Client: A tyrosine on one of the target's helices sits in the middle of the site this nanobody is modelled against. The target is a coil containing protein from Burkholderiaceae, with this sequence: MNHHQLEKDIEHLEHVIARLSGNDRIPLSYWRNRVDSVSSANLVPSQAQRVKRMSEALCELEARAKERV

The starting nanobody is: QLQLVESGGGLVQAGGSLRLSCTASGRTGLMGWFRQGPGKEREFVASIGWDDGNTYYADSVKGRFTISRDNAKNTLYLQMNSLKSEDTAVYYCAKLGLDYFYDDDDDDEDEDVWGKGTRVTVSS

Co-folded model of the target and the binder:
Amino acid sequence: MNHHQLEKDIEHLEHVIARLSGNDRIPLSYWRNRVDSVSSANLVPSQAQRVKRMSEALCELEARAKERV
Amino acid sequence: QLQLVESGGGLVQAGGSLRLSCTASGRTGLMGWFRQGPGKEREFVASIGWDDGNTYYADSVKGRFTISRDNAKNTLYLQMNSLKSEDTAVYYCAKLGLDYFYDDDDDDEDEDVWGKGTRVTVSS
Repeated sequence: MNHHQLEKDIEHLEHVIARLSGNDRIPLSYWRNRVDSVSSANLVPSQAQRVKRMSEALCELEARAKERV
Repeated sequence: QLQLVESGGGLVQAGGSLRLSCTASGRTGLMGWFRQGPGKEREFVASIGWDDGNTYYADSVKGRFTISRDNAKNTLYLQMNSLKSEDTAVYYCAKLGLDYFYDDDDDDEDEDVWGKGTRVTVSS
């Protein structure tokens, strides 16, 4: 397991998800897939908390996208 | 200007196979396949990571589709096996500009680039 690469992935996803509007050209299903992928990795507790926050933020964006349909 | 050209779509029987190709005309980036079925929103199908070569798949295609990339030819492939009627869609190749979210780069690479699409119809 490459913990350095995992931390880079988490940092990147945090930055992207914080900037998503829910109206972006790239479908939310892509970002959900990326977050779920890091969630299945062997995370230390601080990483697990950050991933949980990202997943919650995506849930809010997903809920808003459904509401707009 | 980067252009993406998809090919390989067509009509196929359920249970059959198709291979889609996507050729880039310029600089490469993170590449992926997306699709839009009749009356549905565009959805993620598969991607390949630009740094690590890791592949990612939507749950609906996992085990049936395989993404690959030939860097020498600037070509992205999607091998689709065990096709089902629900796979009927227009399939799009896309370059994802992950760098545009960091705001560290002022060039035109910030935009996502989408191909025109190739139609796949799976009949029963």

Consultant: That tyrosine is target Y30, surrounded by binder L30, F34, F44 and L96. Numbering runs sequentially along each chain, without an antibody scheme. Every structure and binding change here comes from computation, not measurement.

Client: Can the L98D candidate out-bind the starting design?

Consultant: No, it ties in the prediction. Binder L98 only grazes target H12 and R34, and aspartate makes no lasting contact, so there is probably little to lose. The start remains the parent sequence, the best so far, on which the next candidate is built.

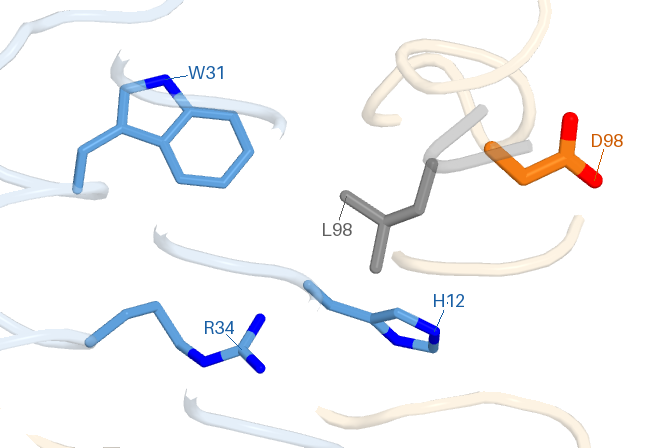
L98D beside target H12, W31 and R34, with the old side chain gray, the new one orange and target residues blue. The close-ups each come from a single predicted structure, whose polar contacts are dashed; the text follows the consensus of the predictions, so the two can differ.

Client: Would you expect S47L to destabilise the complex?

Consultant: No, predicted stability stays about the same. Binder S47 brushes target Y30. The leucine candidate cannot be placed reliably, so contacts cannot explain the tie, and serine stays.

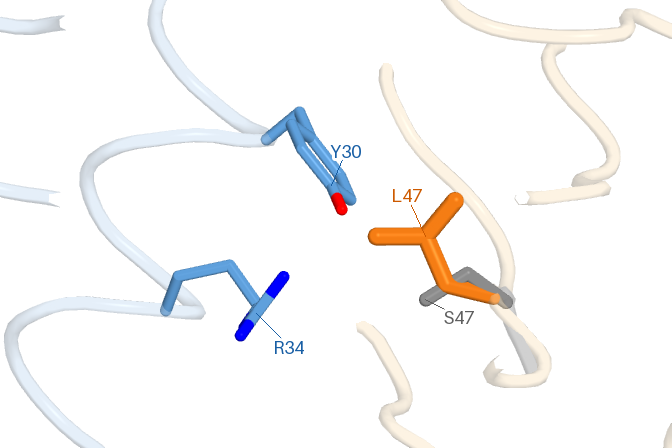
S47L laid onto the parent's pose, near target Y30 and R34.

Client: Is binding better after L30T, or not?

Consultant: Better, yes, as predicted. Binder L30 rests against target Y30, whereas the shorter threonine hardly reaches it. A smaller neighbour may give that ring room to settle against the binder. L30T joins the parent sequence.

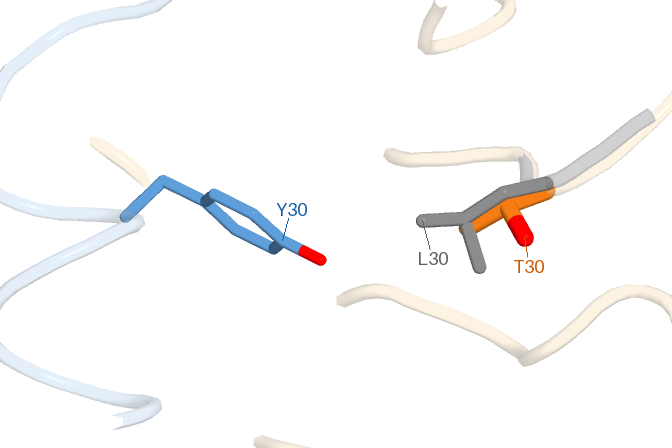
L30T next to target Y30.

Client: Can L96F+Y102H out-bind the parent sequence?

Consultant: No, it is predicted to fall short. Binder F96 lies against target I26 and Y30, as leucine does. Binder 102 gives up packing on target H15 for glancing contacts with H12 and R19. Either the stiffer bulk at 96 or that lost packing could be responsible, and neither mutation is kept.

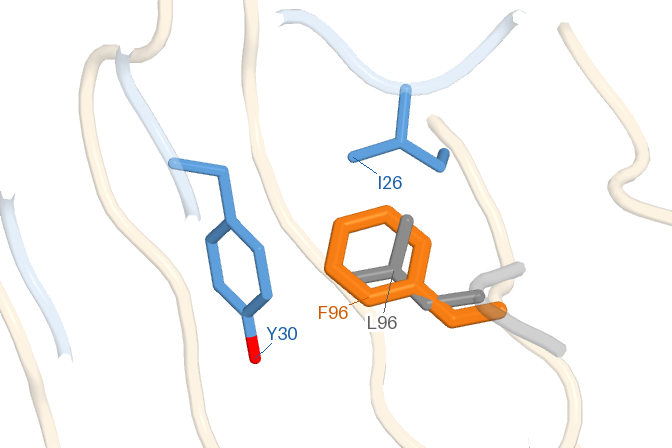
L96F with target I26 and Y30.

Client: Would you expect L98Y+E109Y to destabilise the complex?

Consultant: No, the modelled complex is likely stabilised. In the current parent, binder L98 has a backbone hydrogen bond to target H12 and touches Y30 and W31. Tyrosine instead packs against H12 and W31, rings that may suit an aromatic partner. Binder 109 has no steady contact either way, and binder W114 loses target P27. Both mutations carry forward, though neither can take sole credit.

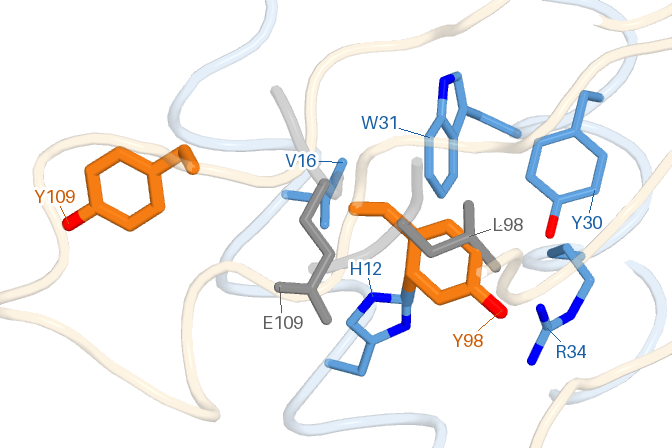
L98Y+E109Y, with target H12, V16, Y30, W31 and R34.

Client: Is binding better after T30Y+Y98N, or not?

Consultant: It is predicted to be far worse. The new tyrosine at binder 30 only skims target Y30 and R34, while asparagine at 98 loses the packing on target H12 and W31. Poorly accommodated bulk at 30 is a plausible cause, but the two effects cannot be separated.

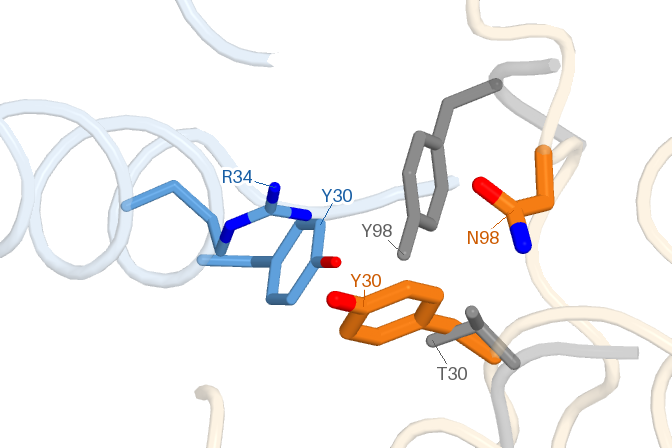
T30Y+Y98N near target Y30 and R34, with the old binder laid onto the new pose.

Client: Can Y98S+Y100E out-bind the parent sequence?

Consultant: No, the computed result is a tie. Binder 98 lets go of target H12 and W31, and binder 100 lets go of target R19, with no steady replacements. Those contacts therefore look dispensable here, although the parent sequence keeps both tyrosines.

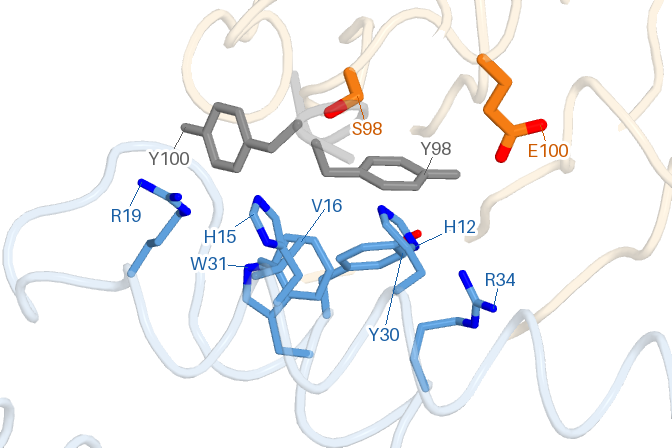
Y98S+Y100E, with target residues including H12, R19 and W31.

Client: Would you expect S47G to destabilise the complex?

Consultant: Yes, the prediction is a large destabilisation. Binder S47 has just a faint contact with target Y30, and glycine has none, which hardly explains so big a loss. Glycine's flexibility might loosen the framework strand facing the target.

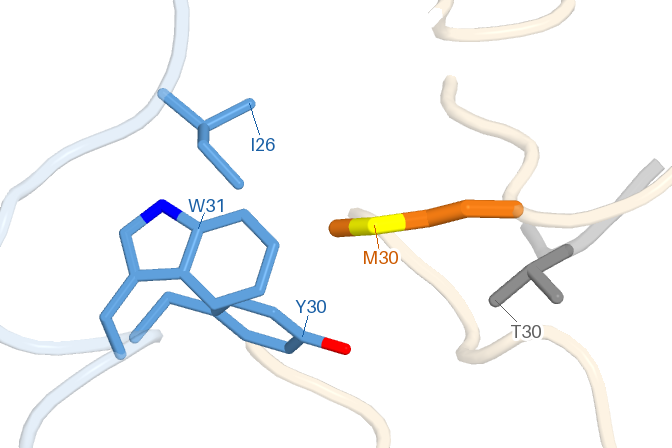
S47G beside target Y30.

Client: Is binding better after T30M+E111D, or not?

Consultant: No, modelled binding is much worse. Where binder T30 scarcely meets target Y30, methionine presses on both Y30 and W31, and the binder sits differently. Binder 111 has no steady contact before or after. The long side chain may force a poorer fit despite touching more, though it is not tested alone.

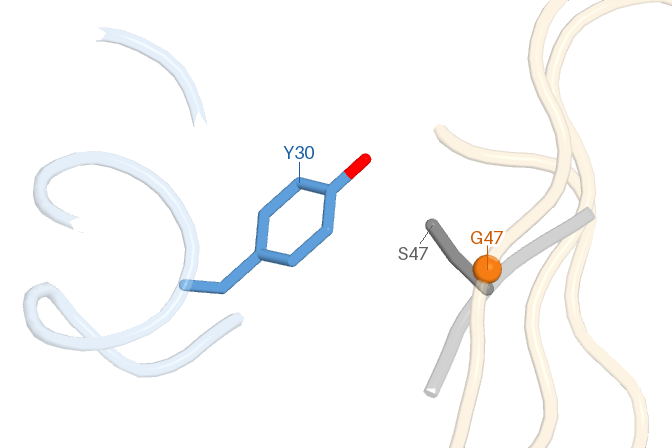
T30M with target I26, Y30 and W31.

Client: Can S47I+L96Y out-bind the parent sequence?

Consultant: No, it falls far short in the prediction. In the parent, binder S47 grazes target Y30, and L96 packs against I26 and Y30. The candidate's placement is too uncertain to read new contacts. Enlarging two neighbours of the same ring might crowd it.

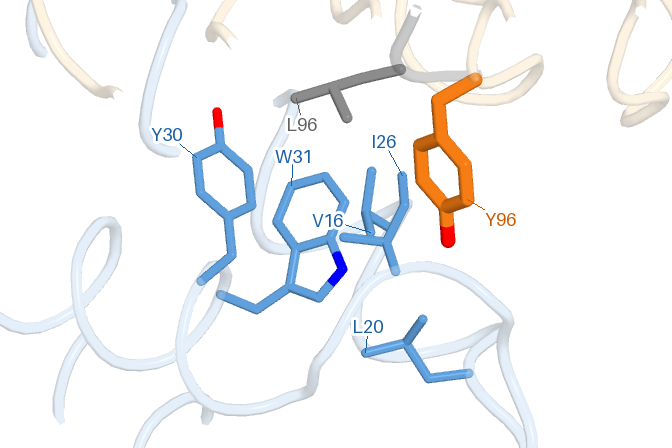
L96Y among target V16, L20, I26, Y30 and W31.

Client: Would you expect Y98W to destabilise the complex?

Consultant: No, computed stability is about level. Tryptophan keeps the tyrosine's packing on target H12 and W31, adds a backbone hydrogen bond to H12 and reaches R34. The extra contacts bring no evident gain, so binder Y98 stays.

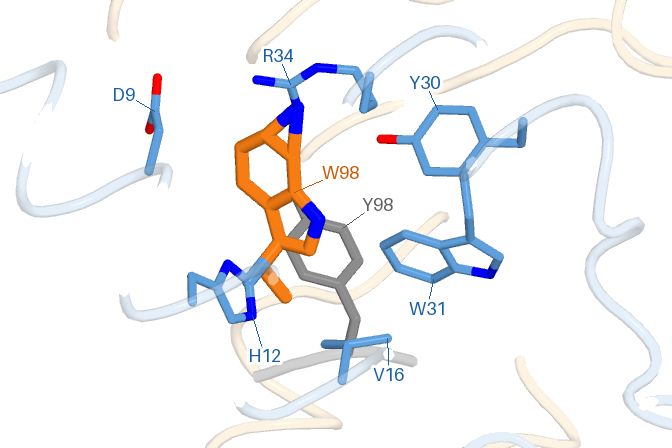
Y98W, with target residues including H12, W31 and R34.

Client: Is binding better after Y98F, or not?

Consultant: Not better; it is predicted to be essentially unchanged. Without the hydroxyl, the ring no longer holds steadily against target H12 and W31. Together with the other ties, that suggests binder 98 is a tolerant position.

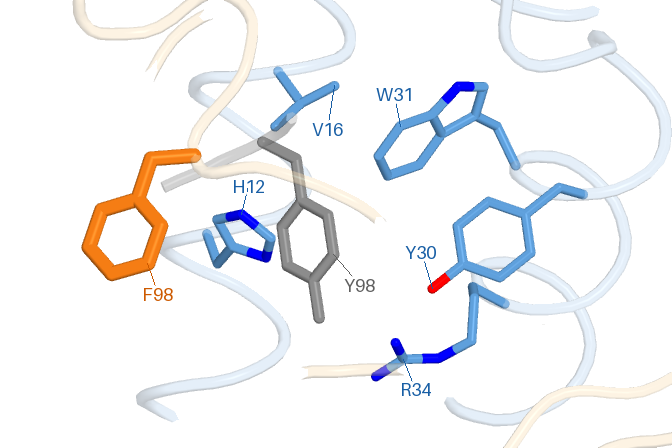
Y98F near target H12, V16, Y30, W31 and R34.

Client: Can L96I out-bind the parent sequence?

Consultant: No, they are expected to tie. Isoleucine keeps target I26 and Y30 and adds W31, while binder W114 regains target P27. This hydrophobic patch seems to accept either aliphatic shape at the same size. Leucine is retained.

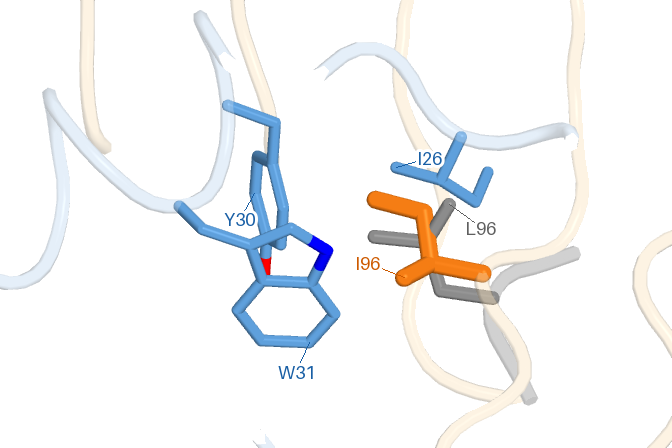
L96I with target I26, Y30 and W31.

Client: Would you expect N54R+F101Y to destabilise the complex?

Consultant: No, the complex is predicted to be stabilised. Binder N54 barely reaches target Q5, but arginine packs against it and forms a salt bridge with target D9, despite the nearby positive charge of target R34. Binder 101 rests on target H12 with either ring. The salt bridge is a likely contributor, although the mutations are not separated. Both enter the parent sequence.

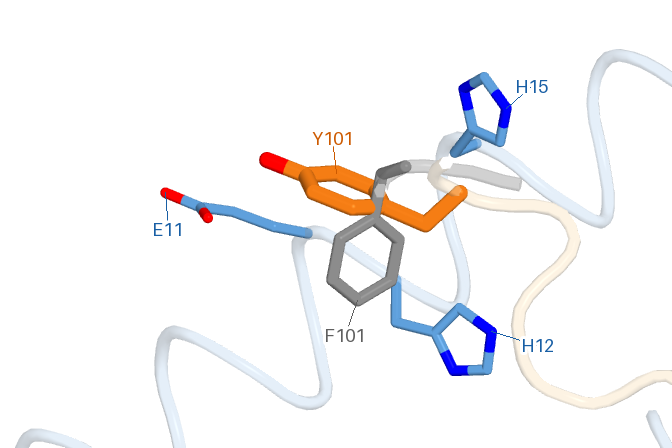
F101Y beside target E11, H12 and H15.

Client: Is binding better after Y56D+Y98L, or not?

Consultant: It's far worse, by prediction. Binder Y56 lies against target R34 and S37, whereas aspartate only brushes those and N33. Leucine at 98 touches target H12, Y30 and W31 but lacks the backbone hydrogen bond that Y98 now makes to H12. Binder R42 also loses target P27. Given the tolerance at 98, I suspect the missing ring at 56.

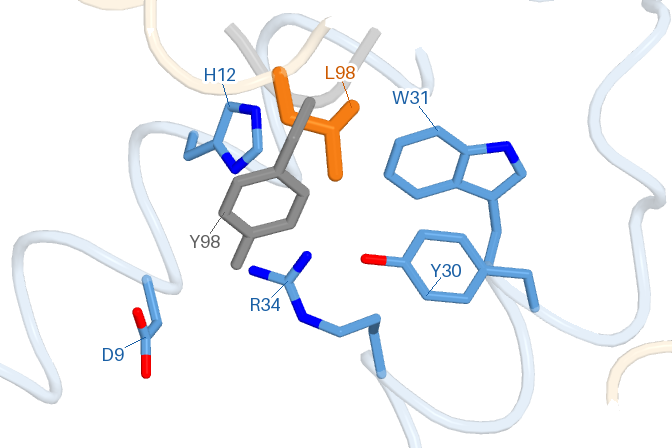
Y98L, with target residues including H12, Y30 and W31.

Client: Can R54Y+Y56H out-bind the parent sequence?

Consultant: No, its predicted binding falls short. Binder 54 trades target Q5 and the D9 salt bridge for packing on M1. Histidine at 56 keeps target R34 but loses S37, and binder Y98 slips off target W31. Any of these losses could contribute.

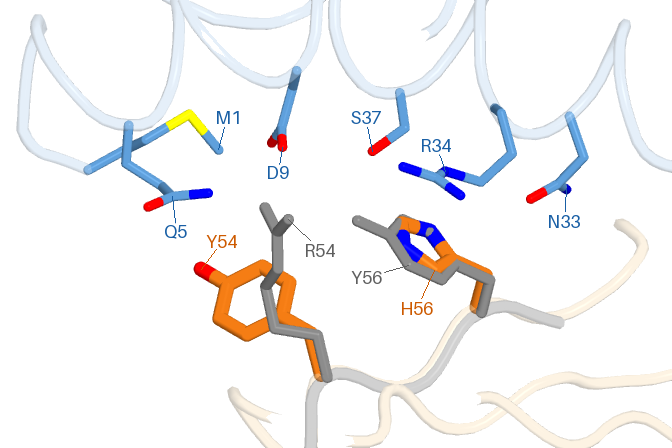
R54Y+Y56H, with target M1, Q5, D9, N33, R34 and S37.

Client: Which design comes out best overall?

Consultant: The one carrying L30T+N54R+L98Y+F101Y+E109Y. It is predicted to bind far better than the start, with moderate confidence in its modelled interface. Its sequence is: QLQLVESGGGLVQAGGSLRLSCTASGRTGTMGWFRQGPGKEREFVASIGWDDGRTYYADSVKGRFTISRDNAKNTLYLQMNSLKSEDTAVYYCAKLGYDYYYDDDDDDYDEDVWGKGTRVTVSS

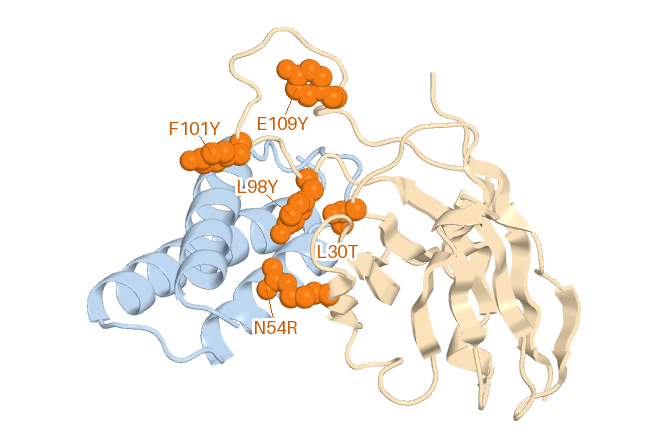
The final complex, with the target pale blue, the binder pale orange and side chains that differ from the start as orange spheres.

Client: So what does this target want from a binder?

Consultant: The predictions favour a hydrophobic face over target I26, P27 and Y30, supplied by binder F34, F44, L96 and W114 and flanked by R42 and D112. Backbone hydrogen bonds link binder F44 to target S29 and binder Y57 to target N33. Of these positions only 96 is varied, and leucine or isoleucine serves there.

Beside target Y30, they favour small side chains: threonine at binder 30 and serine at 47, although leucine ties at 47 in the starting design. Further out, paired mutations point to arginine at 54 for target D9 and tyrosine at 56 for target R34 and S37. Binder Y98 and Y101 meet target H12, but 98 accepts varied replacements.

The predictions argue most directly against glycine at 47. They also disfavour candidates with bulky residues at 30, aromatics at 96, or replacements for R54 and Y56, though each of those warnings rests on paired mutations.